The target is the ribonuclease VapC from Candidatus Uhrbacteria.

Target sequence: MTYLLDTDVVIDHLRKRQRLHDEVIATGCGISMLSWGELAYGAQKSSFPETSMAVVDDFLRENGVALVELSREIMRAYAHERARLEKKGEGLDQFDLLIAATALAHSLILVTRNTKHFSRIEGLRLAGE

Starting minibinder sequence: MTLFEYFSKLSDDELIFYAKKYFKEKNEKTYLIIYNVLKSKGYSVFSDFLYIVFEDHFDEFGN

Here is the predicted structure of the unmutated complex.
């Protein structure tokens, strides 16, 4: 597994706004539990919640997208980065911090539309689009 | 005969018609049956055919 997909990249793919590159899928990718939670929330808001959840689950399965569980290692990275950014007055949303911490703990490249936003995270590797 | 068995015998164009009909009628249970029929035929969620069938659904997804 090389890439961690941010929520916005998955949504853009599912809505046909901007498809994921075949290289990202072929090389190996995952999503954090936080991104899964955001996708599940979107499904619950939709007109057809059960069908929307089936679409999300089928996307993950059909493309071999791993679901990265939370861990003490991820939470340590989260705590470290949250404290560091708060001291600088540059705090980020907790979901974004946990997504970044997942990428840090697993040494993954975060694929996101929001590279400027995540550039504040020390040691995080980023890919746009 | 079940609804699943009934829909499984329909052409792709007929399935698209009914999927759009039941989406507009807010009949999720029947819409989901059609989705599962298309899945059982081996179509991926992101094939051009399946995307067309669920076009309105995808536009609402991920709000």
């Amino acid at each position: 597994m090389t890439y961690l997909l941010d929520t916005d990249v998955v949504i853009d793919h599912l809505r046909k706004r901007q498809r994921l590159h075949d290289e990202v899928i072929a090389t190996g990718c995952g999503i954090s539990m936080l991104s899964w939670g955001e996708l599940a929330y979107g499904a619950q808001k939709s007109s057809f919640p059960e069908t929307s959840m089936a679409v999300v689950d089928d996307f993950l399965r059909e493309n071999g997208v791993a679901l990265v569980e939370l861990s003490r290692e991820i939470m340590r990275a989260y705590a470290h980065e949250r404290a560091r950014l708060e001291k600088k007055g540059e705090g980020l949303d907790q979901f974004d911090l946990l997504i970044a911490a997942t990428a840090l703990a697993h040494s993954l490249i975060l694929v996101t539309r929001n590279t400027k936003h995540f550039s504040r995270i020390e040691g995080l590797r980023l890919a746009g689009e | 005969m079940t609804l699943f068995e009934y829909f499984s015998k329909l052409s792709d164009d007929e399935l698209i018609f009914y999927a759009k009909k039941y989406f507009k009628e807010k009949n999720e249970k029947t819409y989901l049956i059609i989705y599962n029929v298309l899945k059982s035929k081996g179509y991926s969620v992101f094939s051009d055919f399946l995307y067309i069938v669920f076009e309105d659904h995808f536009d609402e997804f991920g709000n």

Every structure and every effect on binding described here is a computer prediction, not a measurement.

Problem 1. In a binder loop, S44 grazes target E62 and F46 rests on target H13, L14 and F59, while D48 in helix 4 has no steady partner. What do the mutations S44T, F46Y and D48M do?

Solution. The variant outperforms the starting design in silico and becomes the parent, the design that later trials build on. The binder shifts: T44 packs against target E62, and Y46 lies on H13, K16 and R19, with a backbone hydrogen bond to K16. M48 only brushes K16. Tyrosine plausibly suits these polar neighbors, though no mutation can be credited alone.

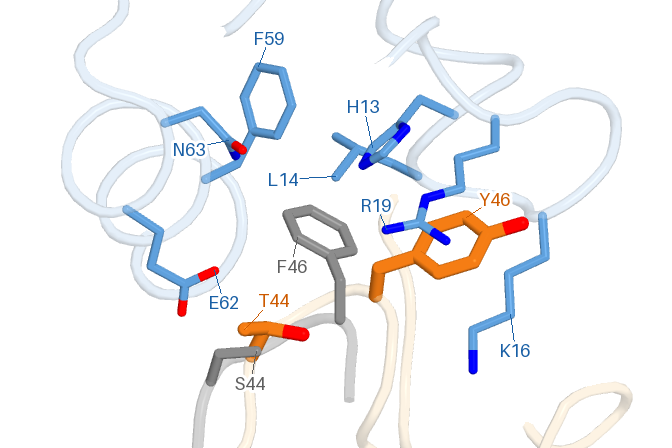
F46Y and S44T near target H13, K16, R19 and E62, with old side chains gray, new ones orange and target residues blue. Here and below, any dashes link polar atoms that lie close in one sampled model; the text counts only contacts that most of the models share.

Problem 2. Binder F58, in helix 4, makes no lasting target contact in the parent. Does F58L matter?

Solution. Predicted binding is essentially unchanged, and the parent stays. L58 finds no steady partner either, which probably explains the indifference.

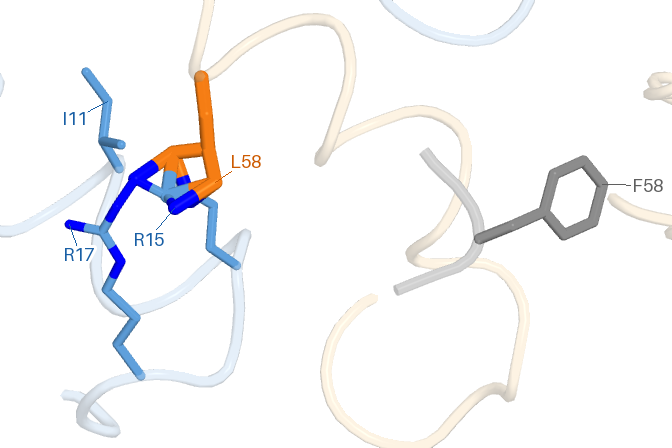
F58L with target I11, R15 and R17.

Problem 3. Binder E60, in helix 4, lies against target K16. How does E60Y fare?

Solution. It comes out about level in the prediction and is not kept. Y60 leans on target K45 instead, apparently trading one lysine contact for another of similar worth.

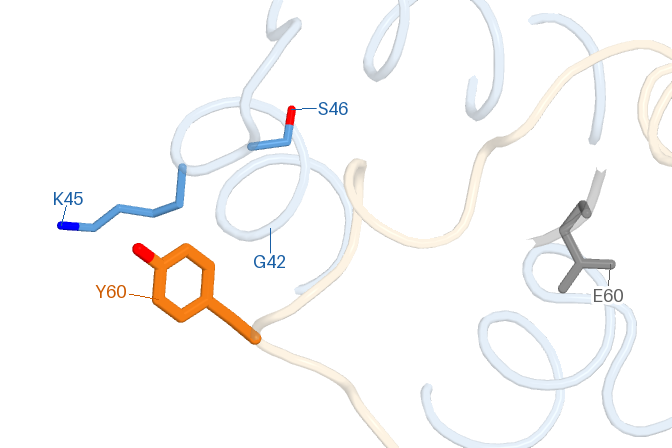
E60Y with target G42, K45 and S46.

Problem 4. Binder F23 in helix 2 packs against target F48. K39 in helix 3 touches target D58 and forms a salt bridge with E62, and Y46 covers H13, K16 and R19. What follows from F23H, K39F and Y46F?

Solution. The variant is expected to be a far weaker binder, and it cannot be placed reliably on the target. Losing a positive charge beside acidic residues is a plausible cause, as is the more polar ring at 23, but their effects cannot be separated.

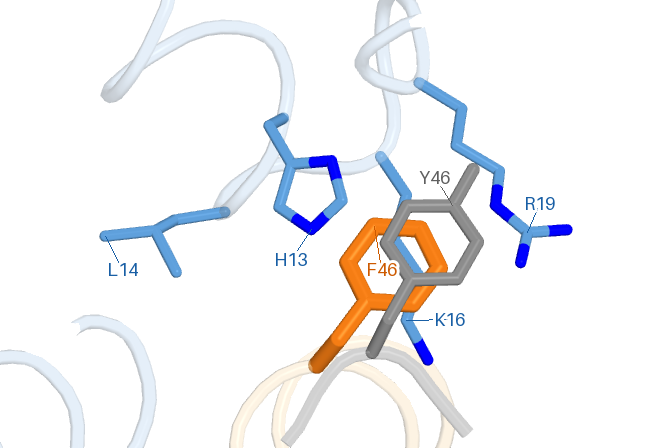
Y46F with target H13, L14, K16 and R19.

Problem 5. Binder E28, in helix 3, packs against target F48 and E50 and hydrogen-bonds to the backbone of E50 and T51 and to the T51 side chain. Binder Y22 skims target F48, while F49 skims and E60 touches target K16. What about Y22F, E28Q, F49M and E60Q?

Solution. Predicted binding is reduced, so the parent stands. F22 still skims target F48, M49 has no steady contact, and Q60 moves to K45. Q28 keeps only the F48 contact. Its lost hydrogen bonds are the likeliest cause: target E50 and T51 sit at the start of a helix, where exposed backbone NH groups welcome a carboxylate.

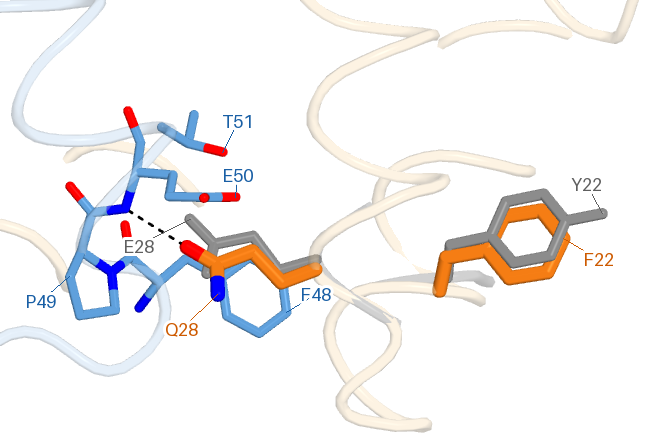
E28Q and Y22F beside target F48, E50 and T51.

Problem 6. Binder K39 pairs with target E62, M48 brushes target K16, and binder F58 and D59 lack steady partners. How do K39R, M48D, F58L and D59E change things?

Solution. This variant is a better predicted binder and becomes the parent. In a shifted pose, R39 forms salt bridges with both target D58 and E62, despite the nearby positive R61. The restored D48 pairs with K16, and L58 packs against V55. E59 pairs with R17 and makes a backbone hydrogen bond to R15. Better charge matching probably helps, although the gain belongs to the whole set.

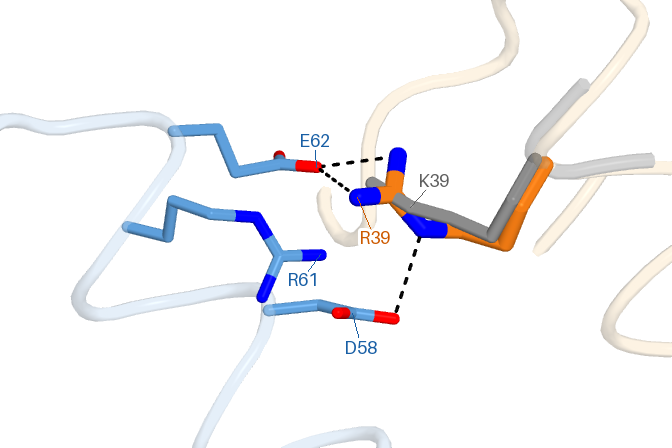
K39R with target D58, R61 and E62.

Problem 7. Binder F23 touches target F48, E28 caps the target helix at E50 and T51, and E60 now hydrogen-bonds to target S47. What is the effect of F23Y, E28T and E60D?

Solution. The variant falls far behind in the prediction, with no dependable binding arrangement. Threonine is probably too short to replace the E28 cap, though the other mutations may contribute.

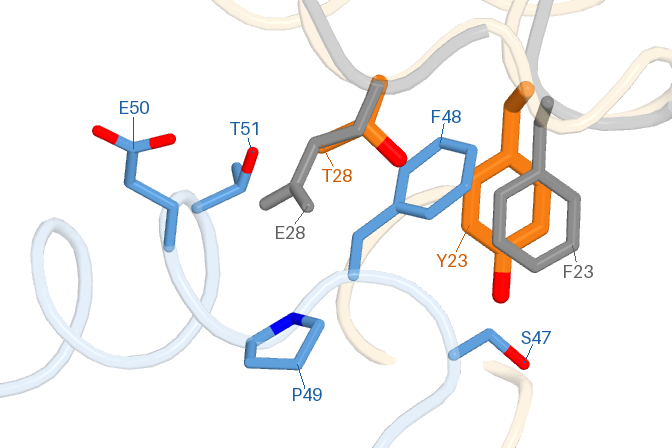
E28T and F23Y near target F48, E50 and T51.

Problem 8. Binder F23, K26 (lightly) and E28 surround target F48. F61, in helix 4, nestles among target L14, L39, G42, A43, S52 and V56. What happens with F23Q, K26V, E28Y and F61Y?

Solution. The variant underperforms badly in silico, and its position on the target is uncertain. It gives up an aromatic contact and the capping carboxylate while bringing a hydroxyl to a largely nonpolar pocket. Any of these could be costly.

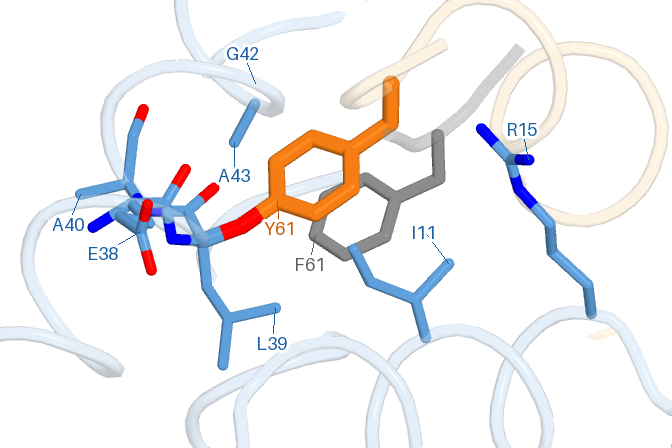
F61Y with target I11, L39, G42 and A43.

Problem 9. Binder Y35, in helix 3, lies across target T51, A54 and V55 and hydrogen-bonds to D58. How does Y35W compare?

Solution. This mutation alone makes a much poorer predicted binder, with no trustworthy pose. Tryptophan is bulkier and lacks the hydroxyl, so it probably cannot combine the same close packing with a bond to target D58.

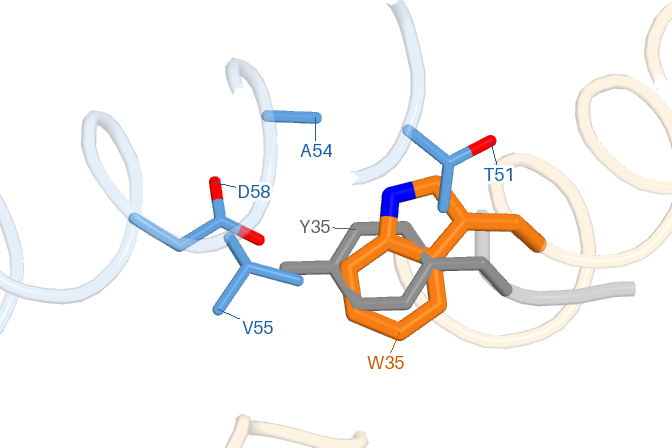
Y35W with target T51, A54, V55 and D58.

Problem 10. Binder E28 and L32 meet target E50 and T51, R39 bridges target D58 and E62, and the terminal N63 hydrogen-bonds to target R15 and K45. What comes of E28S, L32G, R39Y and N63S?

Solution. Predicted binding is sharply reduced. S28 touches only target F48, G32 hardly reaches T51, Y39 rests on D58 without salt bridges, and S63 just grazes K45. Polar anchors vanish along the interface, which likely explains the drop.

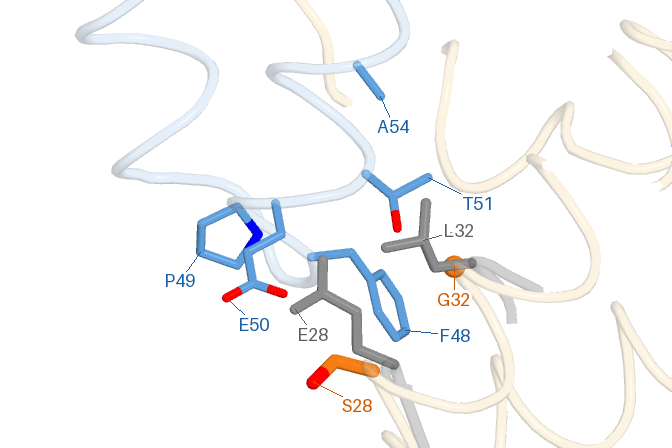
E28S and L32G near target F48, E50 and T51.

Problem 11. Binder E28 caps the target helix. The others here make glancing contacts: K26 with target F48, S47 with K16, and G62 with I11 and R15. How do K26R, E28D, S47D and G62Q fare?

Solution. A far weaker binder is expected, and no convincing pose emerges. Aspartate keeps the charge at 28 but shortens the reach, so charge alone may not suffice. The accompanying mutations leave that unproven.

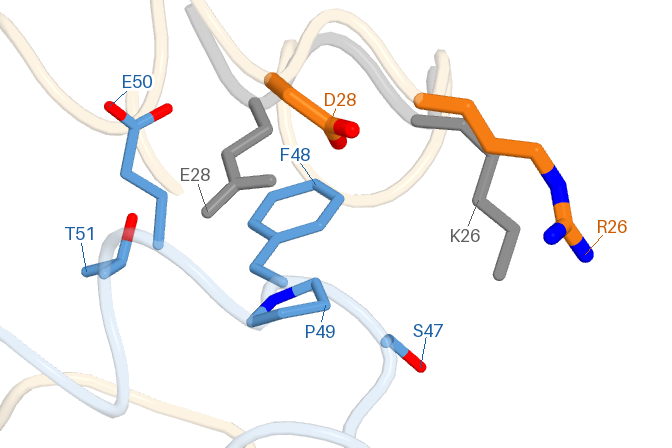
E28D and K26R near target F48, E50 and T51.

Problem 12. At the binder's C-terminal end, E59 engages target R15 and R17, E60 bonds to S47, G62 skims I11 and R15, and N63 bonds to R15 and K45. What do E59D, E60D, G62N and N63Q do?

Solution. The variant comes out far behind in the prediction. N62 gains packing against target R15, but D59 loses the R17 salt bridge, D60 loses the bond to the S47 backbone while keeping that to its side chain, and Q63 has no steady partner. These similar side chains seem to have the wrong lengths for the network.

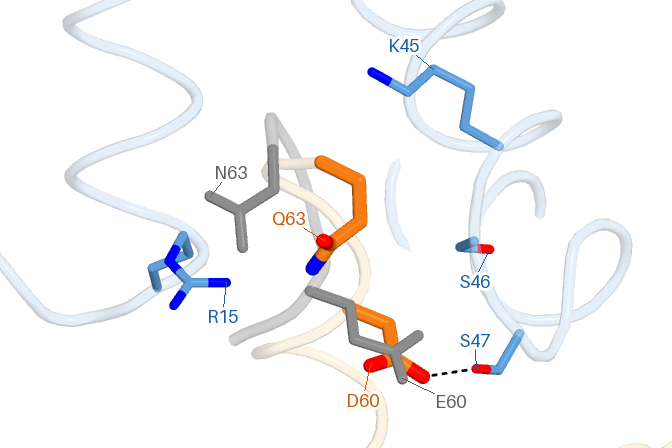
E60D and N63Q with target R15, K45 and S47.

Problem 13. Binder L32 touches target E50 and T51, and loop residue V45 sits on target D58 and E62, bonding to E62 through its backbone. Binder S47 and G62 make only light contacts. What results from L32R, V45A, S47W and G62Y?

Solution. The variant underperforms by a wide margin in silico and has no reliable placement. Large rings may crowd sites that held small residues, and alanine offers less packing than valine, but the cause is unresolved.

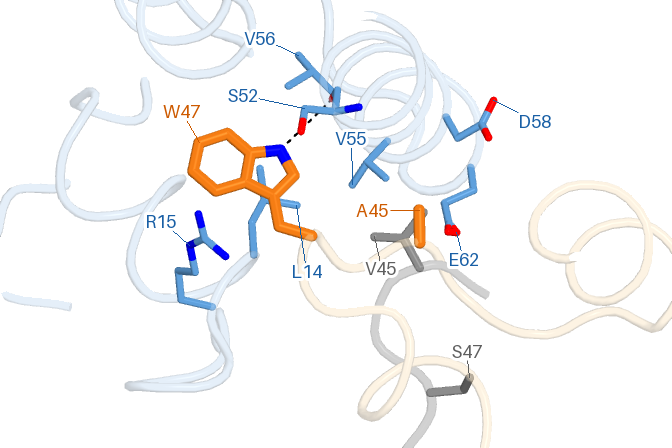
V45A and S47W with target L14, R15, D58 and E62.

Problem 14. Binder Y31 in helix 3 packs against target F48 and T51, with L32 alongside. E60 bonds to target S47, and F61 fills the pocket by L14 and V56. How do Y31L, L32W, E60Y and F61A perform?

Solution. This is a far poorer predicted binder, without a credible pose. Alanine would leave the pocket mostly empty, a likely cost among several. E60Y was neutral earlier, but the parent then lacked the bonds to target S47.

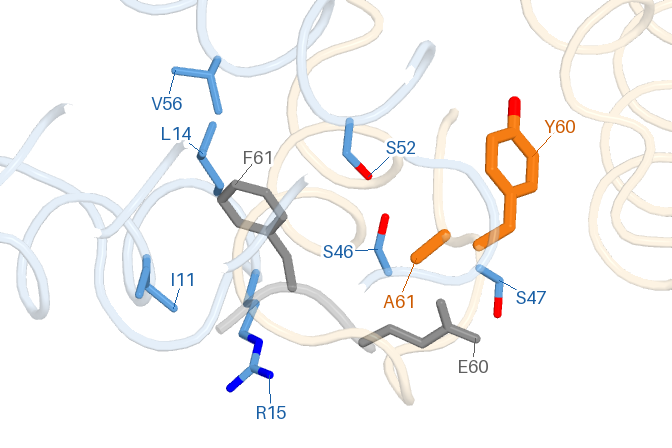
F61A and E60Y with target L14, S47, S52 and V56.

Problem 15. Binder E28 and L32 contact target E50 and T51, and L58 touches target V55. What is the effect of E28A, L32I and L58F?

Solution. Predicted binding is greatly reduced, and the pose is unresolved. Phenylalanine and leucine were interchangeable at 58 in an earlier parent, so suspicion falls more on A28, which cannot cap the target helix. I32 may also contribute.

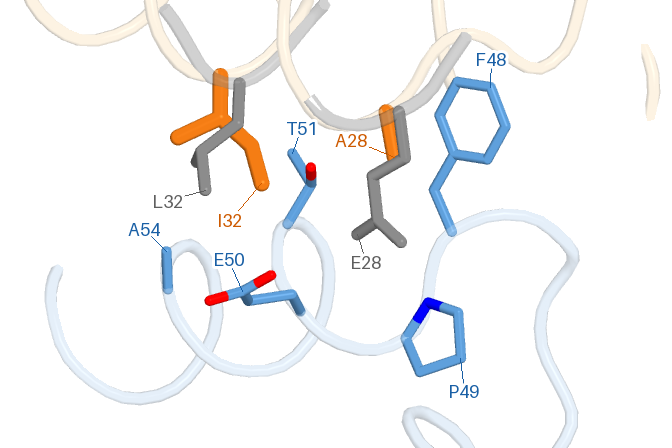
E28A and L32I near target F48, E50 and T51.

Problem 16. Binder E28 hydrogen-bonds to target E50 and T51, yet sits close to the like charge of E50. What does E28Y do by itself?

Solution. It is expected to be a much weaker binder, with no well-defined pose. This trial isolates position 28, and suggests that glutamate's fit and hydrogen bonds outweigh any repulsion. The mutation could also account for the result of trial 8.

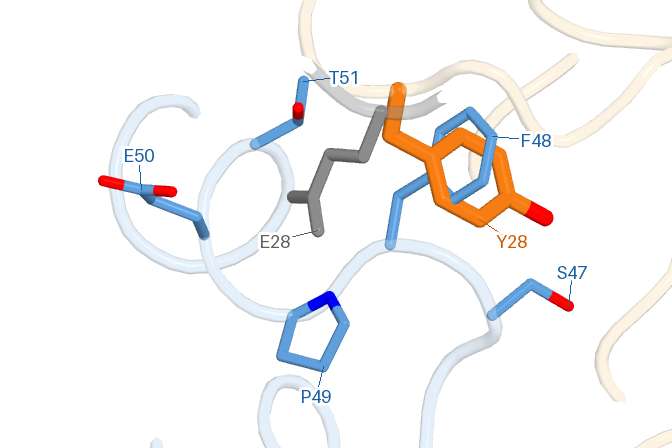
E28Y with target F48, E50 and T51.

Problem 17. Binder H57, in helix 4, touches target T51 and hydrogen-bonds to S52. How does H57L compare?

Solution. It outperforms the parent in silico and is kept. L57 gives up the hydrogen bond and packs against target F48 and T51, suggesting that nonpolar contact is worth more here. Elsewhere, binder E59 gains a salt bridge with target R15 and V45 reaches F59, while F61 loses its backbone bond to R15 and its contacts with L39 and G42.

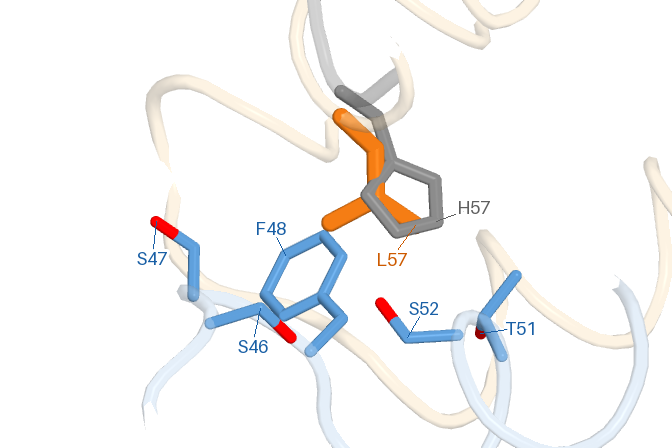
H57L with target F48, T51 and S52.

The best design comes from trial 17 and carries K39R, S44T, F46Y, H57L, F58L and D59E. It is a far better predicted binder than the start, with a confidently modelled interface.

Final sequence: MTLFEYFSKLSDDELIFYAKKYFKEKNEKTYLIIYNVLRSKGYTVYSDFLYIVFEDLLEEFGN

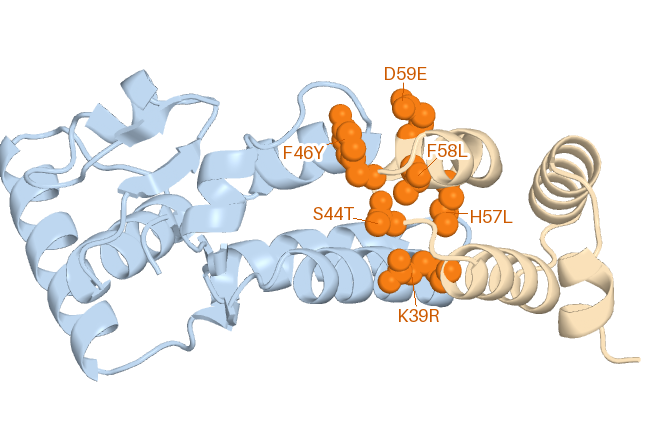
The whole final complex, with the target pale blue, the binder pale orange and side chains that differ from the start as orange spheres.

The predictions favor a binder that surrounds target F48 and T51 with nonpolar and aromatic side chains (F23, Y31, L32 and L57) and caps the adjoining target helix with E28. They favor tyrosine at 35, lying on target A54 and V55 and bonding to D58, and phenylalanine at 61, against target L14 and V56. The single mutations support E28, Y35 and L57 most directly.

Around that core, the predictions favor matched charges with enough reach: R39 for target D58 and E62, D48 for K16, and E59 for R15 and R17. Binder T44, V45 and Y46 add loop contacts, and E60 bonds to target S47. The changes to avoid are replacing E28 or enlarging Y35 to tryptophan and, on the weaker evidence of grouped mutations, removing the positive charge at 39, shrinking F61 or shortening the glutamates at 59 and 60.